# A minibinder against a viral dUTP diphosphatase

The starting design is a 63-residue minibinder that lays two helices against its target, a dUTP diphosphatase from a viral metagenome. All structures and binding outcomes here are computed predictions, untested by experiment.

Target: MTSPVPRFVRLKMYVGDEVLKSYYYDASQKHNTKMWTNPFPDAGFDLFTPATLVASALTTQKIDYGVKCSAMIVINNLEQPSGFYIYPRSSTGSKTPLRLANSVGIIDSGYRGNLMSFFDNIRSMDYTVNKMDKLVQICAPGLLPIIVEIVHKEEDLGVPTARGEGGFGSTSEEIPLHMYR

Starting design: DRAKLYRKIRKAKDEIKRYKKVLRAYQAQNDPEDLDLQQTILFFKALIDIQRKFIAYFRRLLQ

Helix 2 supplies most of the interface. Its Gln39 and Thr40 hydrogen-bond to the target's backbone, Phe43, Leu47 and Ile50 gather around target Ile147, and Asp49 and Lys53 form salt bridges with target Arg10 and Glu149. Its Phe54 and Phe58 meet target Tyr25. From helix 1, Arg18, Tyr19 and Val22 lie against target Trp36. Each mutant is made from, and compared with, the incumbent, the best design so far.

## 1. Position 18

The first mutant has aspartate in place of Arg18, which rests on target Trp36. The binder is predicted to perform like the incumbent, and the replacement is dropped. Asp18 still touches the tryptophan, suggesting that this contact does not need a positive charge.

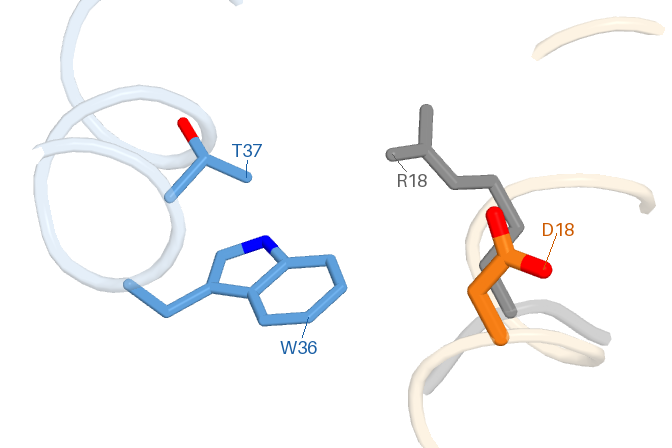
Aspartate (orange) in place of binder Arg18 (gray), with target Trp36 and Thr37 (blue). Only one of the repeated predictions is pictured each time, with dashes for its possible hydrogen bonds; some don't hold up in repeat predictions, and the text doesn't count them.

## 2. Position 26

Histidine takes the place of Tyr26, a helix 1 residue hydrogen-bonded to the backbone of target Thr2. According to the structural model, binding is essentially unaffected, so tyrosine stays. His26 only grazes Thr2, and the lost bond, at the probably mobile end of the target chain, seems to contribute little.

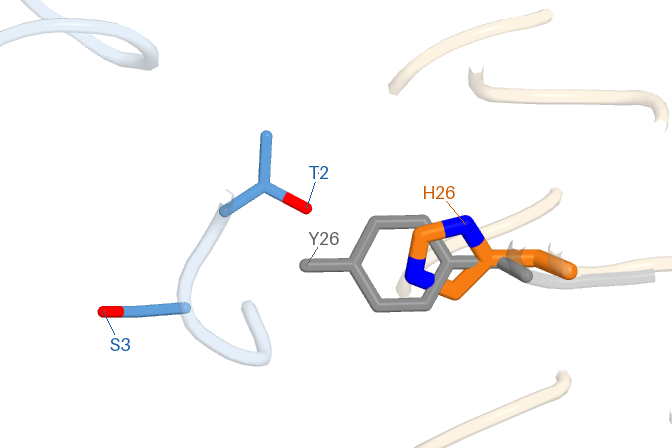
Histidine in place of binder Tyr26, with target Thr2 and Ser3.

## 3. Position 39

This mutant has asparagine in place of Gln39, which lies along target Val5, Pro6 and Arg7 and bonds to the backbone of Pro6, Val74 and Asn76. The replacement strengthens predicted binding, and the mutant becomes the incumbent.

Asn39 keeps those bonds, adds the backbone of target Asn77, and nestles against Pro6, Val74 and Ile75. Binder Leu35 and Asp36 now reach target Asn76 and Pro6, respectively. Asparagine carries the same amide on a chain shorter by one methylene, which may let the helix settle closer to these loops.

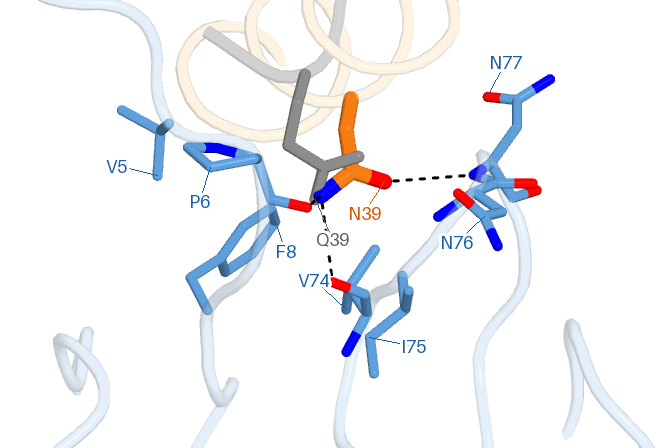
Asparagine in place of binder Gln39, with target Pro6, Val74, Ile75, Asn76 and Asn77.

## 4. Positions 54 and 58

Two replacements come together: tyrosine in place of Phe54, which contacts target Tyr25 and Gln29, and tryptophan in place of Phe58, which by now only brushes Tyr25. In this model, the pair appears to leave the binder better at binding, and both are carried forward.

Tyr54 sits against target Tyr25 and Ile150, its hydroxyl bonding to Ser28 and the Ile150 backbone. Trp58 lays its larger ring on Tyr25. Either the polar anchoring or the added aromatic surface could help, and this mutant cannot separate them.

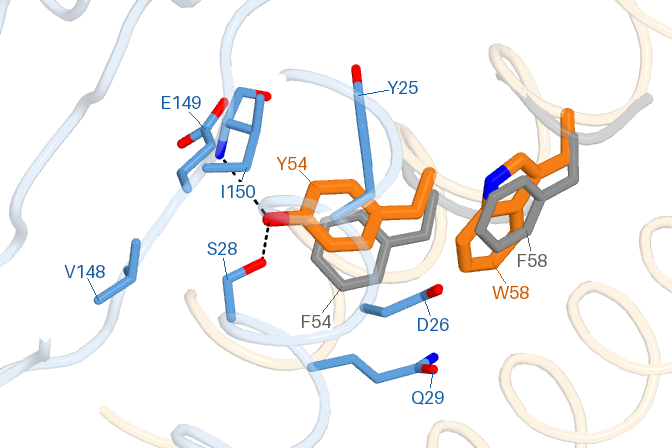
Tyrosine and tryptophan in place of binder Phe54 and Phe58, with target Tyr25, Ser28, Gln29 and Ile150.

## 5. Position 18

Lysine stands in place of Arg18, beside target Trp36. The mutant is expected to perform about as well as the incumbent and is set aside. Lys18 keeps the contact. With arginine, aspartate and lysine faring alike, the position seems tolerant of both length and charge.

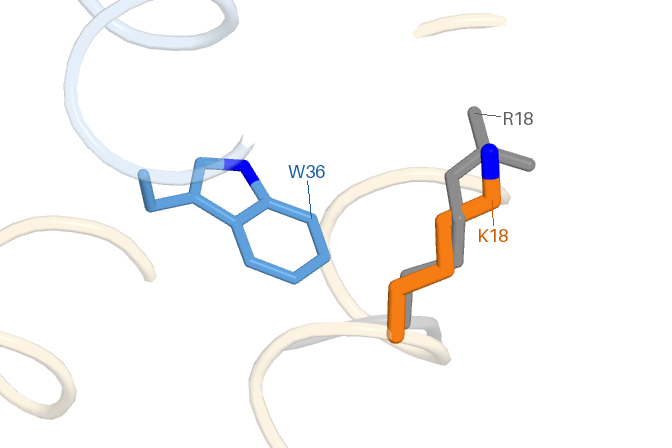
Lysine in place of binder Arg18, with target Trp36.

## 6. Position 54

Asparagine takes the place of Tyr54, which touches target Tyr25 and bonds to Ser28 and the Ile150 backbone. The structural model shows little effect on binding, and tyrosine is retained. Asn54 keeps only the Tyr25 contact, while binder Gln38 reaches target Asn77 and binder Ile50 regains a contact with target Ile147. These gains may compensate, or the tyrosine's bonds may matter little.

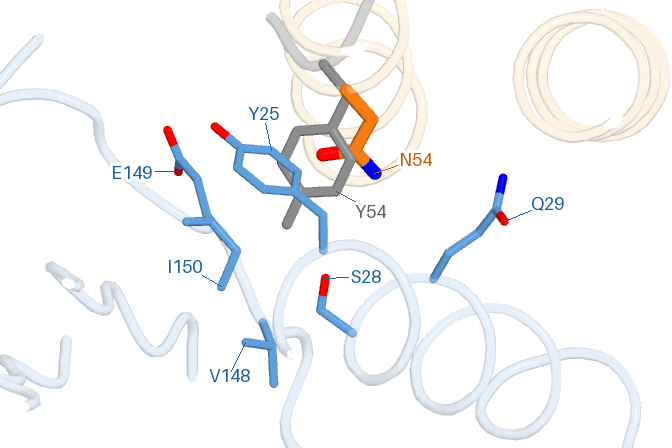
Asparagine in place of binder Tyr54, with target Tyr25, Ser28 and Ile150.

## 7. Position 39

Glutamine returns in place of Asn39, which in the incumbent bonds to the backbone of target Pro6, Val74 and Asn77. This reversal weakens predicted binding, so asparagine stays.

Gln39 makes the same bonds and also engages target Asn76, but binder Leu35 loses its hold on that residue. More bonds evidently need not mean a better interface. As in mutant 3, the longer chain may keep the neighbouring turn of helix away from the target.

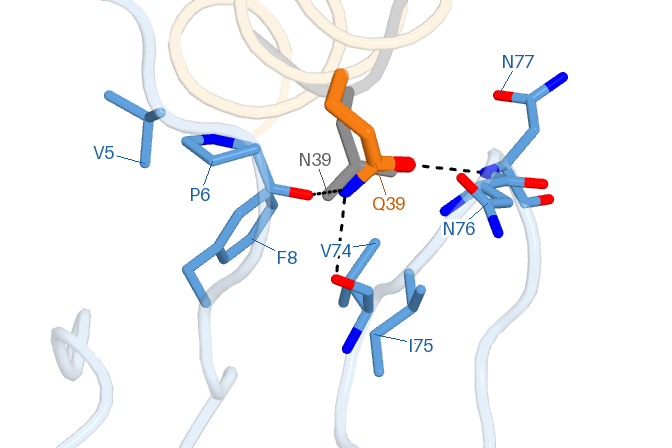
Glutamine in place of binder Asn39, with target Pro6, Val74, Asn76 and Asn77.

## 8. Position 19

This mutant has leucine in place of Tyr19, which both presses against and hydrogen-bonds to target Trp36. In this model, the binder appears better at binding, and it becomes the incumbent.

Leu19 keeps the packing, and binder Glu15 now touches and bonds to Trp36. Binder Phe44 also reaches target Thr2, although binder Phe43 and Trp58 lose target Met35 and Tyr25, respectively. The smaller, nonpolar leucine plausibly covers the indole while leaving room for glutamate to accept its hydrogen bond.

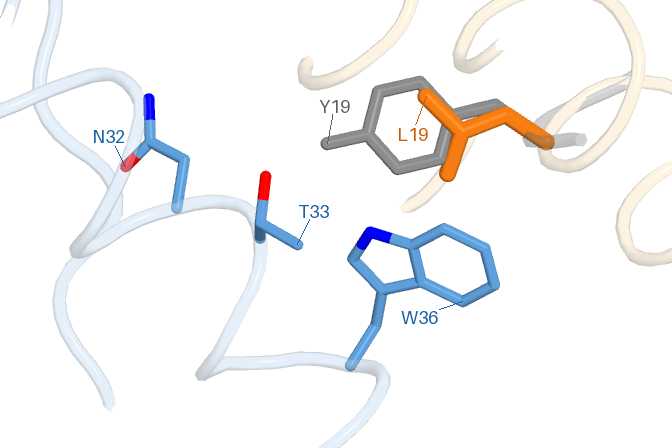
Leucine in place of binder Tyr19, with target Asn32, Thr33 and Trp36.

## 9. Positions 40 and 54

Asparagine stands in place of both Thr40 and Tyr54. The threonine touches target Pro4 and bonds to the Val5 backbone; the tyrosine bonds to target Ser28 and the backbone of Val148 and Ile150. The mutant is predicted to roughly match the incumbent, and neither replacement is kept.

Asn40 preserves the threonine's contacts, and Asn54 stays on target Tyr25 while bonding to Gln29 instead. Retained and substitute bonds may account for the even result.

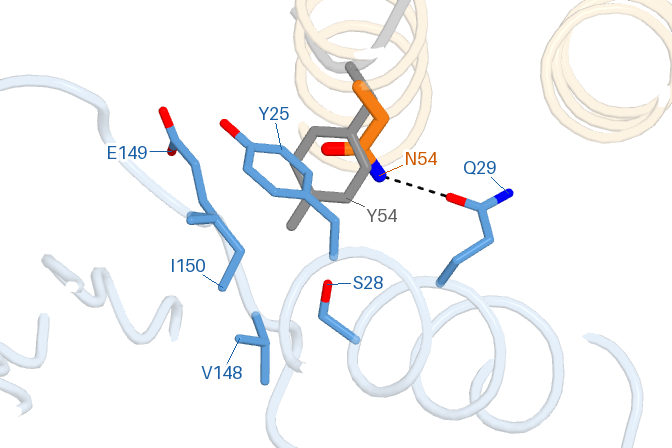
Asparagine in place of binder Tyr54, with target Tyr25, Ser28, Gln29, Val148 and Ile150.

## 10. Position 22

Isoleucine takes the place of Val22, another neighbour of target Trp36. According to the structural model, binding hardly changes, and valine remains. Ile22 makes the same contact, so its extra carbon apparently finds little more to cover.

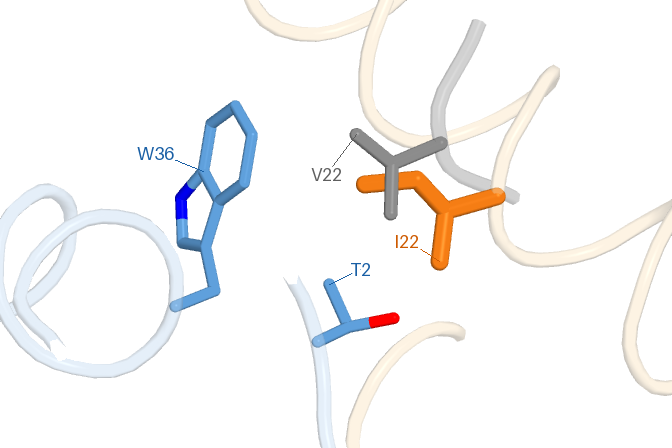
Isoleucine in place of binder Val22, with target Thr2 and Trp36.

## 11. Position 42

This mutant has threonine in place of Leu42, which leans from helix 2 onto target Phe8 and Asn77. Predicted binding stays much as it is, and leucine is kept. Thr42 gives up Phe8 but hydrogen-bonds to Asn77, and binder Asn39 gains a bond to the backbone of target Val5. The polar gains may offset the lost nonpolar packing.

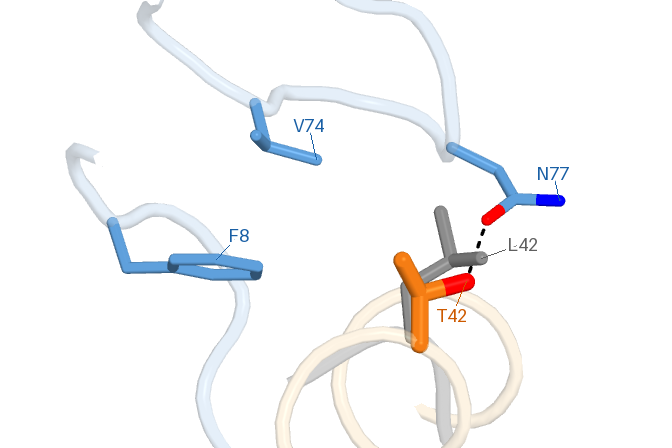
Threonine in place of binder Leu42, with target Phe8, Val74 and Asn77.

## 12. Positions 35 and 39

Arginine stands in place of Leu35, which touches target Asn76, and valine in place of Asn39, which bonds to the backbone of target Pro6, Val74 and Asn77. The modelled binder appears no better or worse, and the incumbent holds.

Arg35 scarcely reaches Asn76. Val39 loses the backbone bonds but fits against target Pro6, Phe8 and Ile75. Compactness may therefore matter more than hydrogen bonding at position 39, though valine is not tested alone.

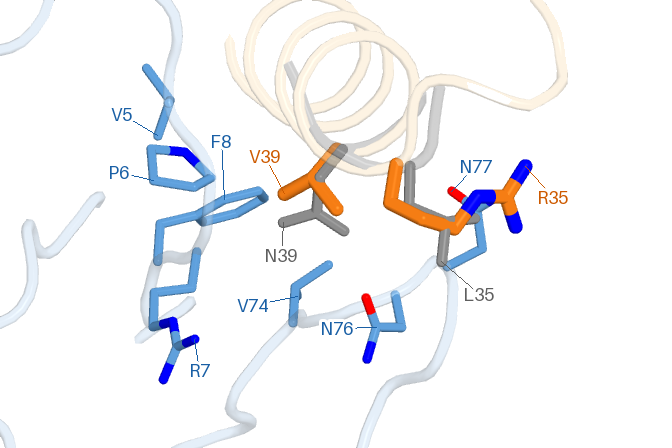
Valine and arginine in place of binder Asn39 and Leu35, with target Pro6, Phe8, Val74 and Asn76.

## 13. Position 30

Aspartate takes the place of Asn30, a loop residue with no lasting contact with the target. Predicted performance is level with the incumbent's, and the replacement is not adopted. Asp30 is equally detached, which probably explains why the added charge has little effect.

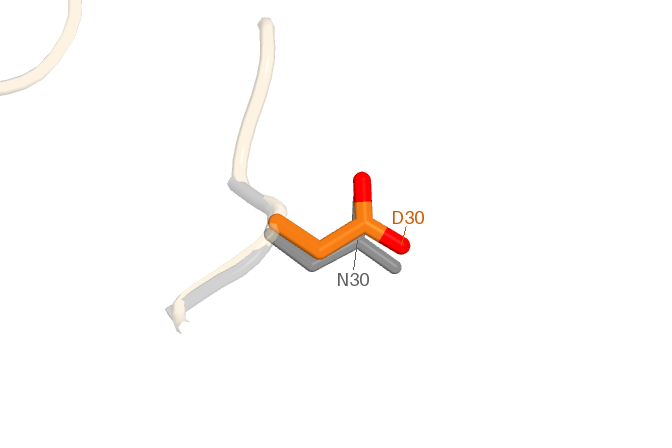
Aspartate in place of binder Asn30, with no target residue near enough to draw.

## 14. Position 54

Asparagine again stands in place of Tyr54, now as the sole replacement in the Leu19 design. The tyrosine touches target Tyr25 and bonds to Ser28, Val148 and Ile150. The structural model leaves binding about the same, and tyrosine stays.

Asn54 touches Tyr25 and bonds to target Gln29, while binder Ile50 and Trp58 recover target Ile147 and Tyr25. The Ile50 contact returns in every Asn54 mutant, suggesting a trade between the ring's interactions and closer packing nearby.

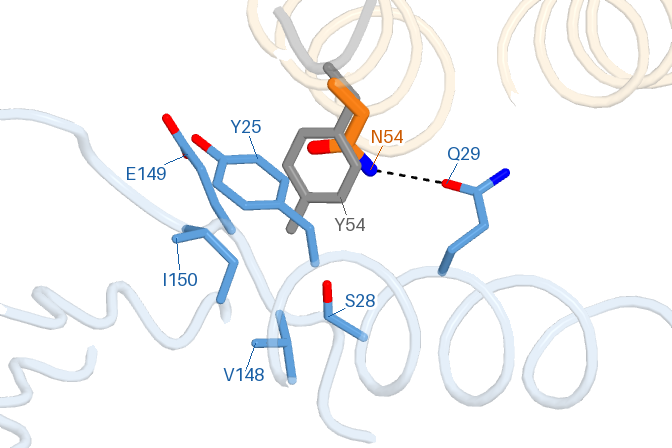
Asparagine in place of binder Tyr54, with target Tyr25, Ser28, Gln29 and Ile150.

## 15. Position 53

This mutant has asparagine in place of Lys53, which pairs with target Glu149 but lies near the like-charged target Arg10. Computed binding is left much as it was, so lysine remains. Asn53 hydrogen-bonds to Glu149, and binder Asp49 loses both its salt bridge to Arg10 and its closeness to Glu149. Attraction and repulsion disappear together and may roughly cancel.

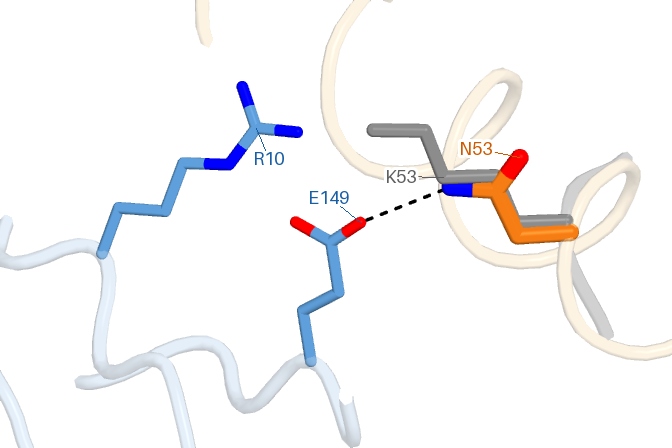
Asparagine in place of binder Lys53, with target Arg10 and Glu149.

## The resulting design and the target's preferences

The best design is mutant 8, which carries Leu19, Asn39, Tyr54 and Trp58. It is predicted to bind far better than the start, and its interface is modelled with confidence.

Final design: DRAKLYRKIRKAKDEIKRLKKVLRAYQAQNDPEDLDLQNTILFFKALIDIQRKYIAYWRRLLQ

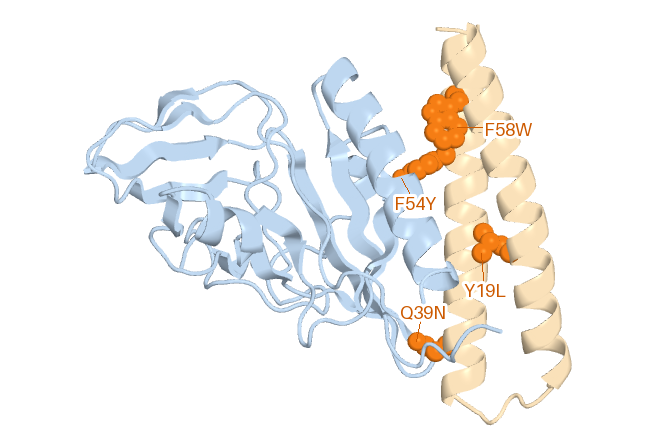
The final complex, with the target pale blue, the binder pale orange and side chains that differ from the start as orange spheres.

The predictions favor a binder whose helix 2 sets Phe43 and Leu47 on the nonpolar patch around target Phe8 and Ile147, although neither binder residue is varied here. Position 39 does best with a compact side chain: asparagine has the clearest support, valine may serve, and the longer glutamine is to be avoided. Against target Trp36, leucine is favored over the bulkier tyrosine at position 19, with binder Glu15 supplying the hydrogen bond.

Near target Tyr25, binder Tyr54 and Trp58 are favored as a pair over two phenylalanines, though asparagine does about as well at 54 and Trp58 has no steady contact in the final model. Binder positions 18, 22, 26, 30, 42 and 53 tolerate the replacements tried without predicted gain. Overall, the predictions appear to favor a close fit at the target's loops and Trp36 over simply adding hydrogen bonds.